Biochemist: The target is proteinase inhibitor I13 from Pentapetalae: MASICEQVEQGKTSWPELVGETGECAATTIKNENPLVNTRIILEGTVIPLIYICDRVLIWVNDKGITIQTPTIG

The starting binder is an antibody Fv: VH: QVQLVQSGAEVKKPGASVKVSCKAFGYTFTSPRMHWVRQAPGQGLEWVGWIRPYDGRTNYAQKFQGRVTMTRDTSISTAYMELSRLRSDDTAVYYCARESDYGNTLKIWGQGTMVTVSS VL: DIQMTQSPSSVSASVGDRVTIACRASESVSKFLNWYQQRPGKAPQLLIYAASLLHSGVPSRFSGSGSGTDFTLTINSLQPEDFATYYCQQDLTSPYTFGGGTKLEIK

Where do they meet?

Structural biologist: Numbering runs sequentially along each chain, with H: for heavy, L: for light and no prefix for the target. The binder covers a strand from N38 to I42, a helix bearing E24 and T28, and loops around L36 and T46. All structures and binding effects here are computed predictions, not measurements.

Biochemist: The first step is L:L53D, in CDR-L2, where leucine only grazes I41, L43, V61 and D63. What is the expected outcome?

Structural biologist: Probably greatly diminished binding. No reliable pose emerges. A carboxylate may be unwelcome beside hydrophobic residues and the acidic D63.

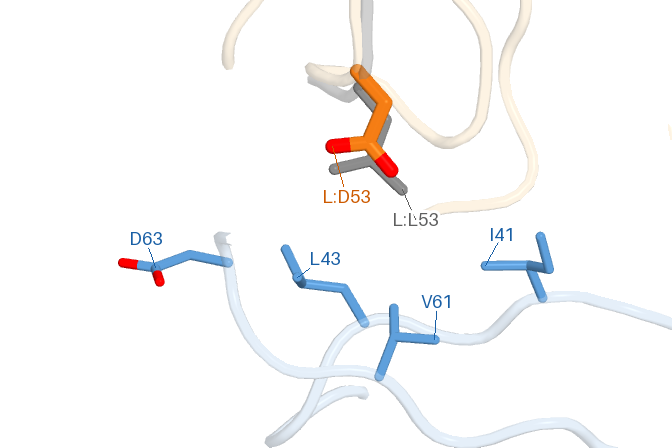
L:L53D overlaid on the earlier pose near I41, L43, V61 and D63, with the old side chain gray, the new orange and target residues blue. In every panel, a dashed line is a polar contact in that particular model; the text counts only contacts that most of the models share.

Biochemist: In CDR-H1, H:R33 hydrogen-bonds to N38. Does H:R33D weaken the interaction?

Structural biologist: No, predicted binding is essentially unaffected. Aspartate makes no lasting contact and H:D101 stops packing against T28, but H:Y102 reaches A27 and H:N104 bonds to R40, perhaps compensating.

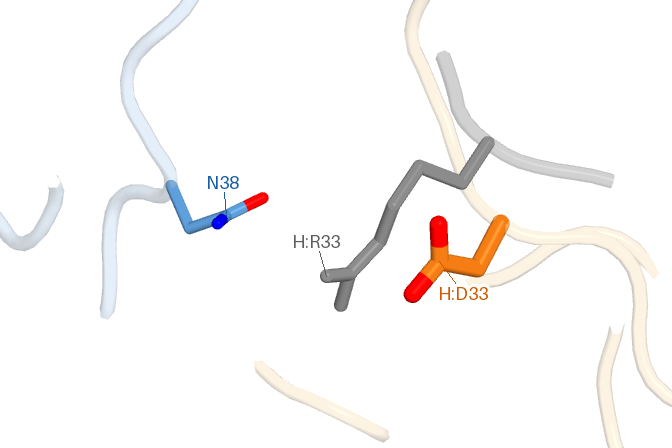
H:R33D beside N38.

Biochemist: L:S94, in CDR-L3, has no stable target contact. Briefly: L:S94Y and binding?

Structural biologist: No predicted effect. Tyrosine finds no partner either, although H:D101's packing against T28 and L:Y49's bond to E24 lapse.

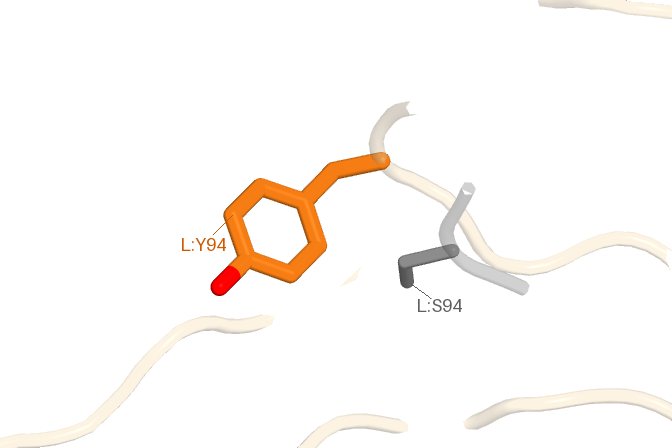
L:S94Y, with no target residue close enough to draw.

Biochemist: H:R57, in CDR-H2, rests against I4. I need something at least as good as the best design so far. Does H:R57M clear that bar?

Structural biologist: It matches it in the predictions, so the starting design stays. Methionine loses I4, suggesting that contact contributes little.

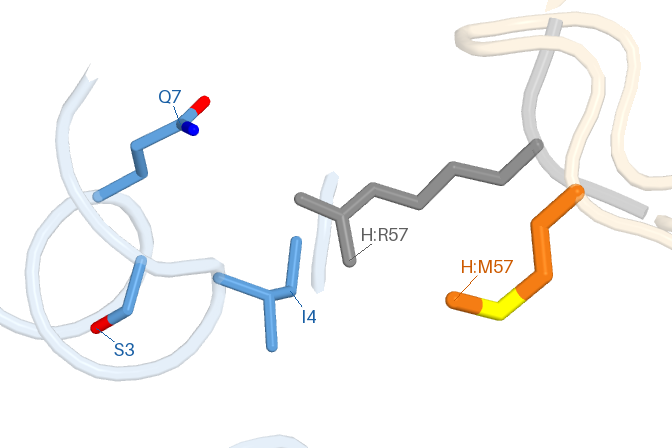
H:R57M near S3, I4 and Q7.

Biochemist: In CDR-H3, H:D101 touches A27, T28 and K31, hydrogen-bonding to T28 and, through its backbone, T39. H:Y102 lies against E24 and I41, sharing a backbone bond with I41. What should H:D101N with H:Y102N do?

Structural biologist: Probably leave binding unchanged. H:N101 retains A27, T28 and T39 and adds hydrogen bonds to E24. H:N102 still touches I41 and bonds to its backbone, while L:Y49 leaves I41. The exchanges seem to balance.

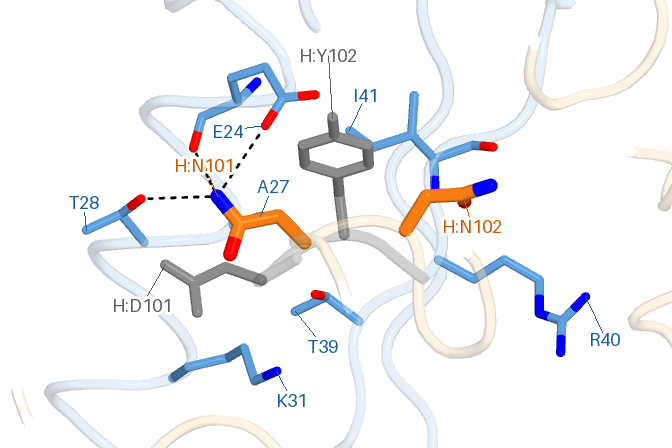
H:D101N and H:Y102N among E24, A27, T28, K31, T39 and I41.

Biochemist: In CDR-L3, L:D91 holds R40 through a salt bridge and a backbone hydrogen bond. Does L:D91G weaken the interaction?

Structural biologist: Yes, predicted binding falls sharply, and the pose becomes uncertain. Glycine removes a charge complementary to R40 and may also loosen the loop.

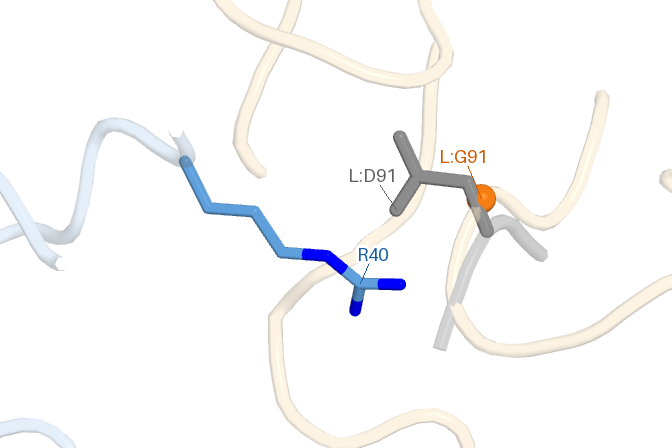
L:D91G beside R40.

Biochemist: Its neighbour L:L92 just brushes R40. Briefly: L:L92E and binding?

Structural biologist: No expected effect. Glutamate also only brushes R40, so a nearby opposite charge apparently isn't enough.

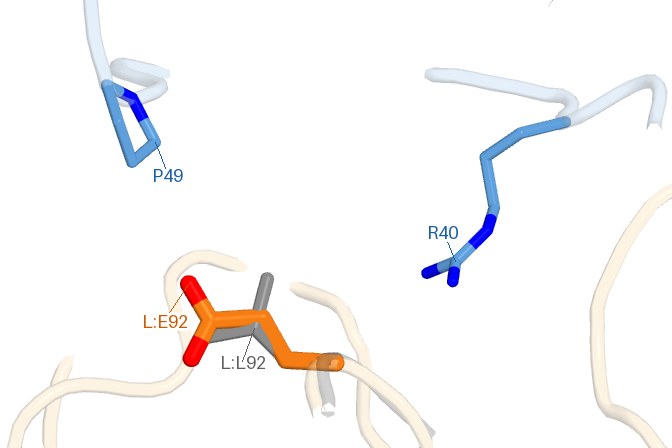
L:L92E near R40 and P49.

Biochemist: Take H:Y102D, at the E24 and I41 contact, with L:F32L in CDR-L1, where phenylalanine meets R40, I42 and I48. Does that pair keep up with the starting design?

Structural biologist: Yes, it is a predicted match, though not carried forward. H:D102 keeps its I41 contacts but puts negative charge near E24, while L:L32 meets R40 and T46. New contacts may offset the repulsion: H:S31 with P35's backbone, H:Y54 with I4, and a salt bridge from H:R52 to D55.

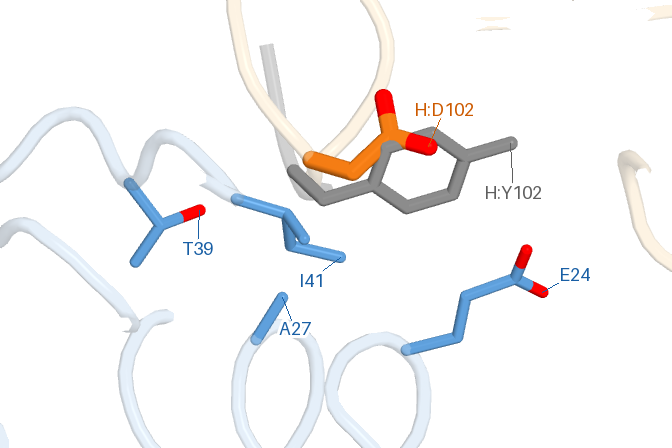
H:Y102D near E24, A27, T39 and I41.

Biochemist: Also in CDR-L1, L:S30 hydrogen-bonds to V47's backbone, and L:K31 leans on L43 and T46. What is expected from L:S30A with L:K31T?

Structural biologist: Probably much improved binding, making this the best design so far. Threonine packs against T46 and hydrogen-bonds to it, alanine skims T46, V47 and I48, and L:F32 leaves I48. Compact side chains may fit this target loop better, but neither swap can be credited alone.

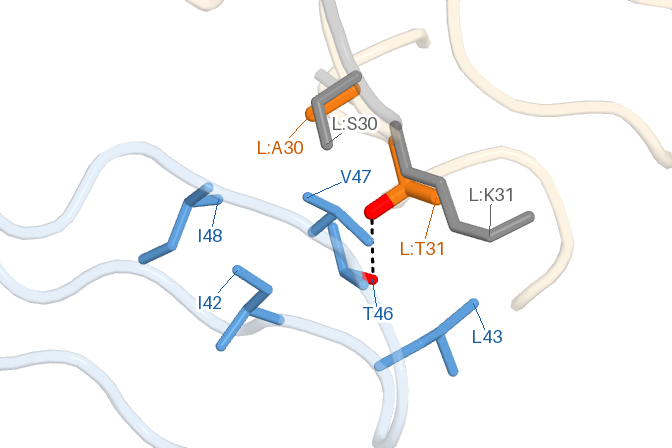
L:S30A and L:K31T near I42, L43, T46, V47 and I48.

Biochemist: On that background, H:G103 in CDR-H3 shares a backbone hydrogen bond with T39. Does H:G103Y weaken the interaction?

Structural biologist: No, the modelled interaction tightens, and the swap is kept. Tyrosine lies against R40 and I41, and the pose shifts. H:D101 loses A27 and its bonds to T28 and T39, while H:R33 packs against N38, and H:R52 gains L36 and a salt bridge to D55. Covering the strand with a ring plausibly outweighs the lost bonds.

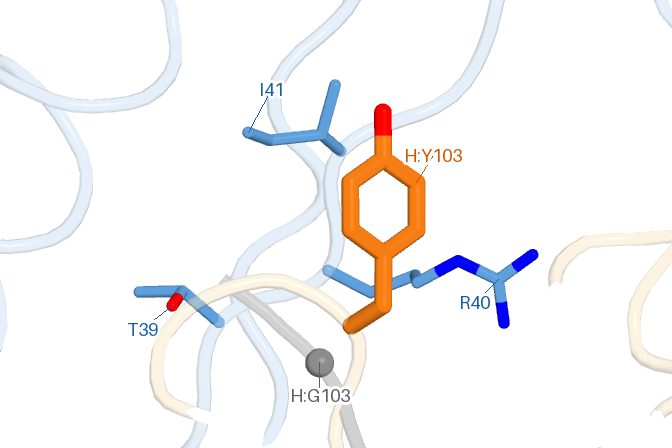
H:G103Y beside T39, R40 and I41.

Biochemist: H:Y54, in CDR-H2, covers P35 and L36, and H:Y103 now covers R40 and I41. Briefly: H:Y54I plus H:Y103W, and binding?

Structural biologist: Severely impaired, by prediction, with no dependable pose. Isoleucine might cover the loop poorly, or tryptophan might crowd the strand; this step can't separate them.

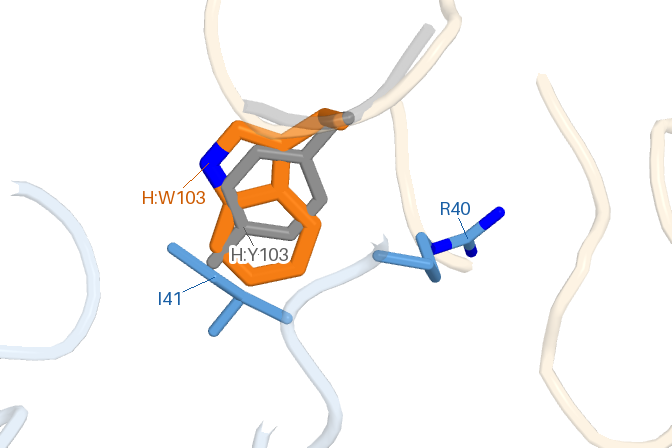
H:Y103W with R40 and I41.

Biochemist: H:Y102 currently touches E24, A27 and I41, with its backbone bond to I41. Does H:Y102F measure up to the best design so far?

Structural biologist: Yes, it is predicted to match it, though tyrosine stays. Phenylalanine keeps only the E24 contact. Together with the earlier swaps here, that suggests a tolerant position.

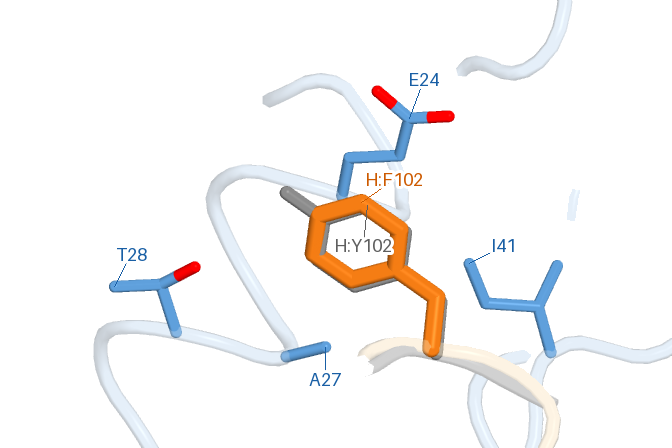
H:Y102F near E24, A27, T28 and I41.

Biochemist: L:D91 still forms its salt bridge with R40. What is the expected outcome of L:D91Q?

Structural biologist: Probably far weaker binding. Glutamine makes no persistent contact. Both neutral replacements fare badly, so aspartate's charge or its fit within the loop likely matters.

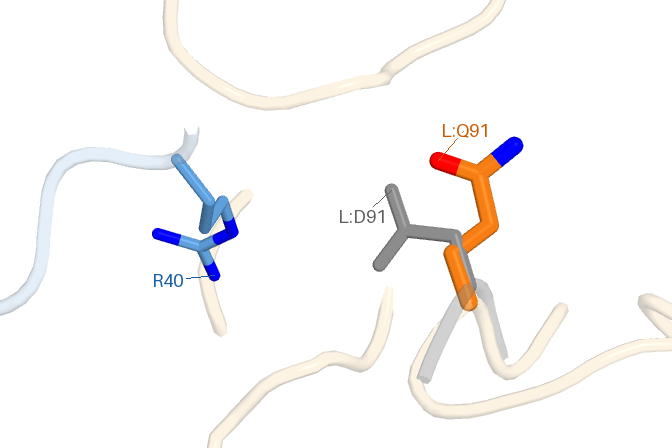
L:D91Q beside R40.

Biochemist: H:R57 still rests against I4. Does H:R57G weaken the interaction?

Structural biologist: No, it is predicted to tighten, and glycine is carried forward. The I4 contact goes, H:N104 gains a hydrogen bond to N38, and L:D91 loses its salt bridge, so that bridge alone can't explain aspartate's value. Methionine also shed I4, without benefit, on the starting background; perhaps glycine's flexibility lets the loop settle.

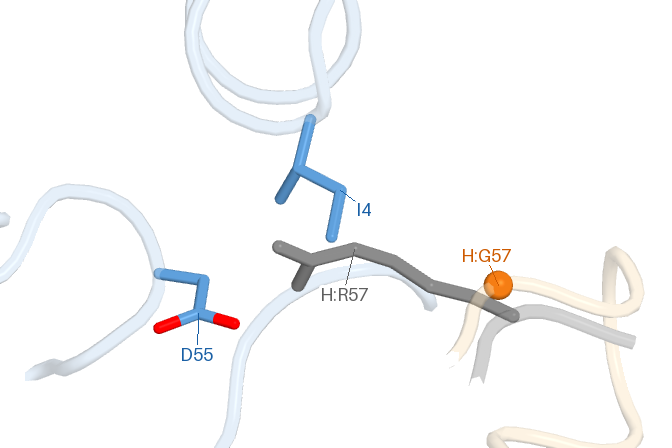
H:R57G near I4 and D55.

Biochemist: Back to the tyrosine against R40 and I41. Briefly: H:Y103W alone, and binding?

Structural biologist: The prediction is impaired binding. Tryptophan touches the same residues and L:D91 regains its salt bridge, so the contacts don't explain the loss. The larger ring may fit less comfortably.

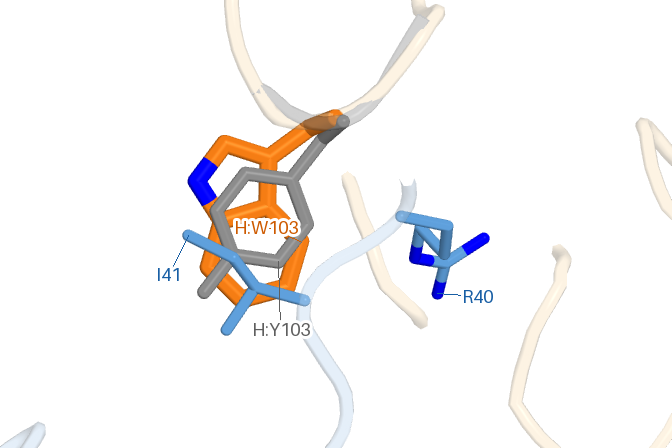
H:Y103W beside R40 and I41.

Biochemist: H:N104 hydrogen-bonds to N38 and T39's backbone, while L:T31's backbone now bonds to R40. Does H:N104P with L:T31N at least equal the best design so far?

Structural biologist: No, its computed binding falls short. Proline only skims N38, T39 and R40, and asparagine only skims R40 and T46. The lost hydrogen bonds probably outweigh H:R52's new contact with I4 and L:D91's restored salt bridge, though either swap could be responsible.

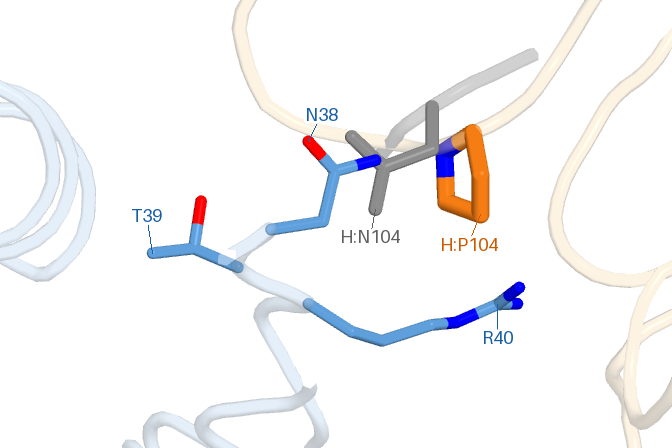
H:N104P near N38, T39 and R40.

Biochemist: Which design comes out best overall?

Structural biologist: The one carrying L:S30A, L:K31T, H:G103Y and H:R57G. Its interface is confidently modelled, and its predicted binding is far better than the start's: VH: QVQLVQSGAEVKKPGASVKVSCKAFGYTFTSPRMHWVRQAPGQGLEWVGWIRPYDGGTNYAQKFQGRVTMTRDTSISTAYMELSRLRSDDTAVYYCARESDYYNTLKIWGQGTMVTVSS VL: DIQMTQSPSSVSASVGDRVTIACRASESVATFLNWYQQRPGKAPQLLIYAASLLHSGVPSRFSGSGSGTDFTLTINSLQPEDFATYYCQQDLTSPYTFGGGTKLEIK

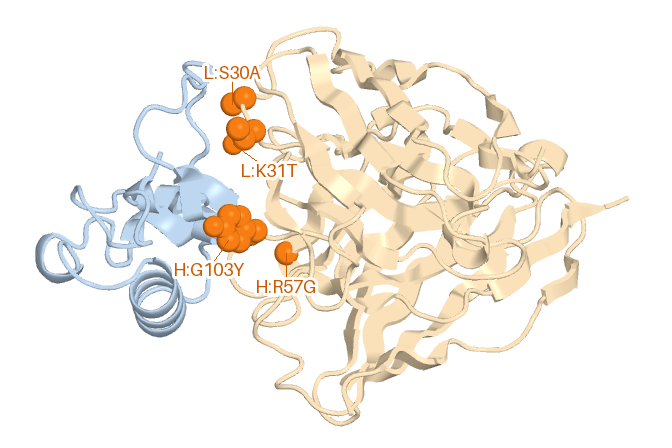
The final complex, target pale blue and binder pale orange, with side chains that differ from the start as orange spheres.

Biochemist: So what does this target want from a binder?

Structural biologist: The predictions favor a grip centred on the N38 to I42 strand: tyrosine at H:103 over R40 and I41, asparagine at H:104 bonding to N38 and T39, and a hydrophobic side chain at L:32 against R40. Alongside, H:Y54 covers P35 and L36, and H:R52 pairs with D55. They also favor compact alanine and threonine together at L:30 and L:31, glycine at H:57, and aspartate at L:91, while H:102 is more forgiving.

They argue against aspartate at L:53, glycine or glutamine at L:91, tryptophan at H:103, and proline at H:104 combined with asparagine at L:31.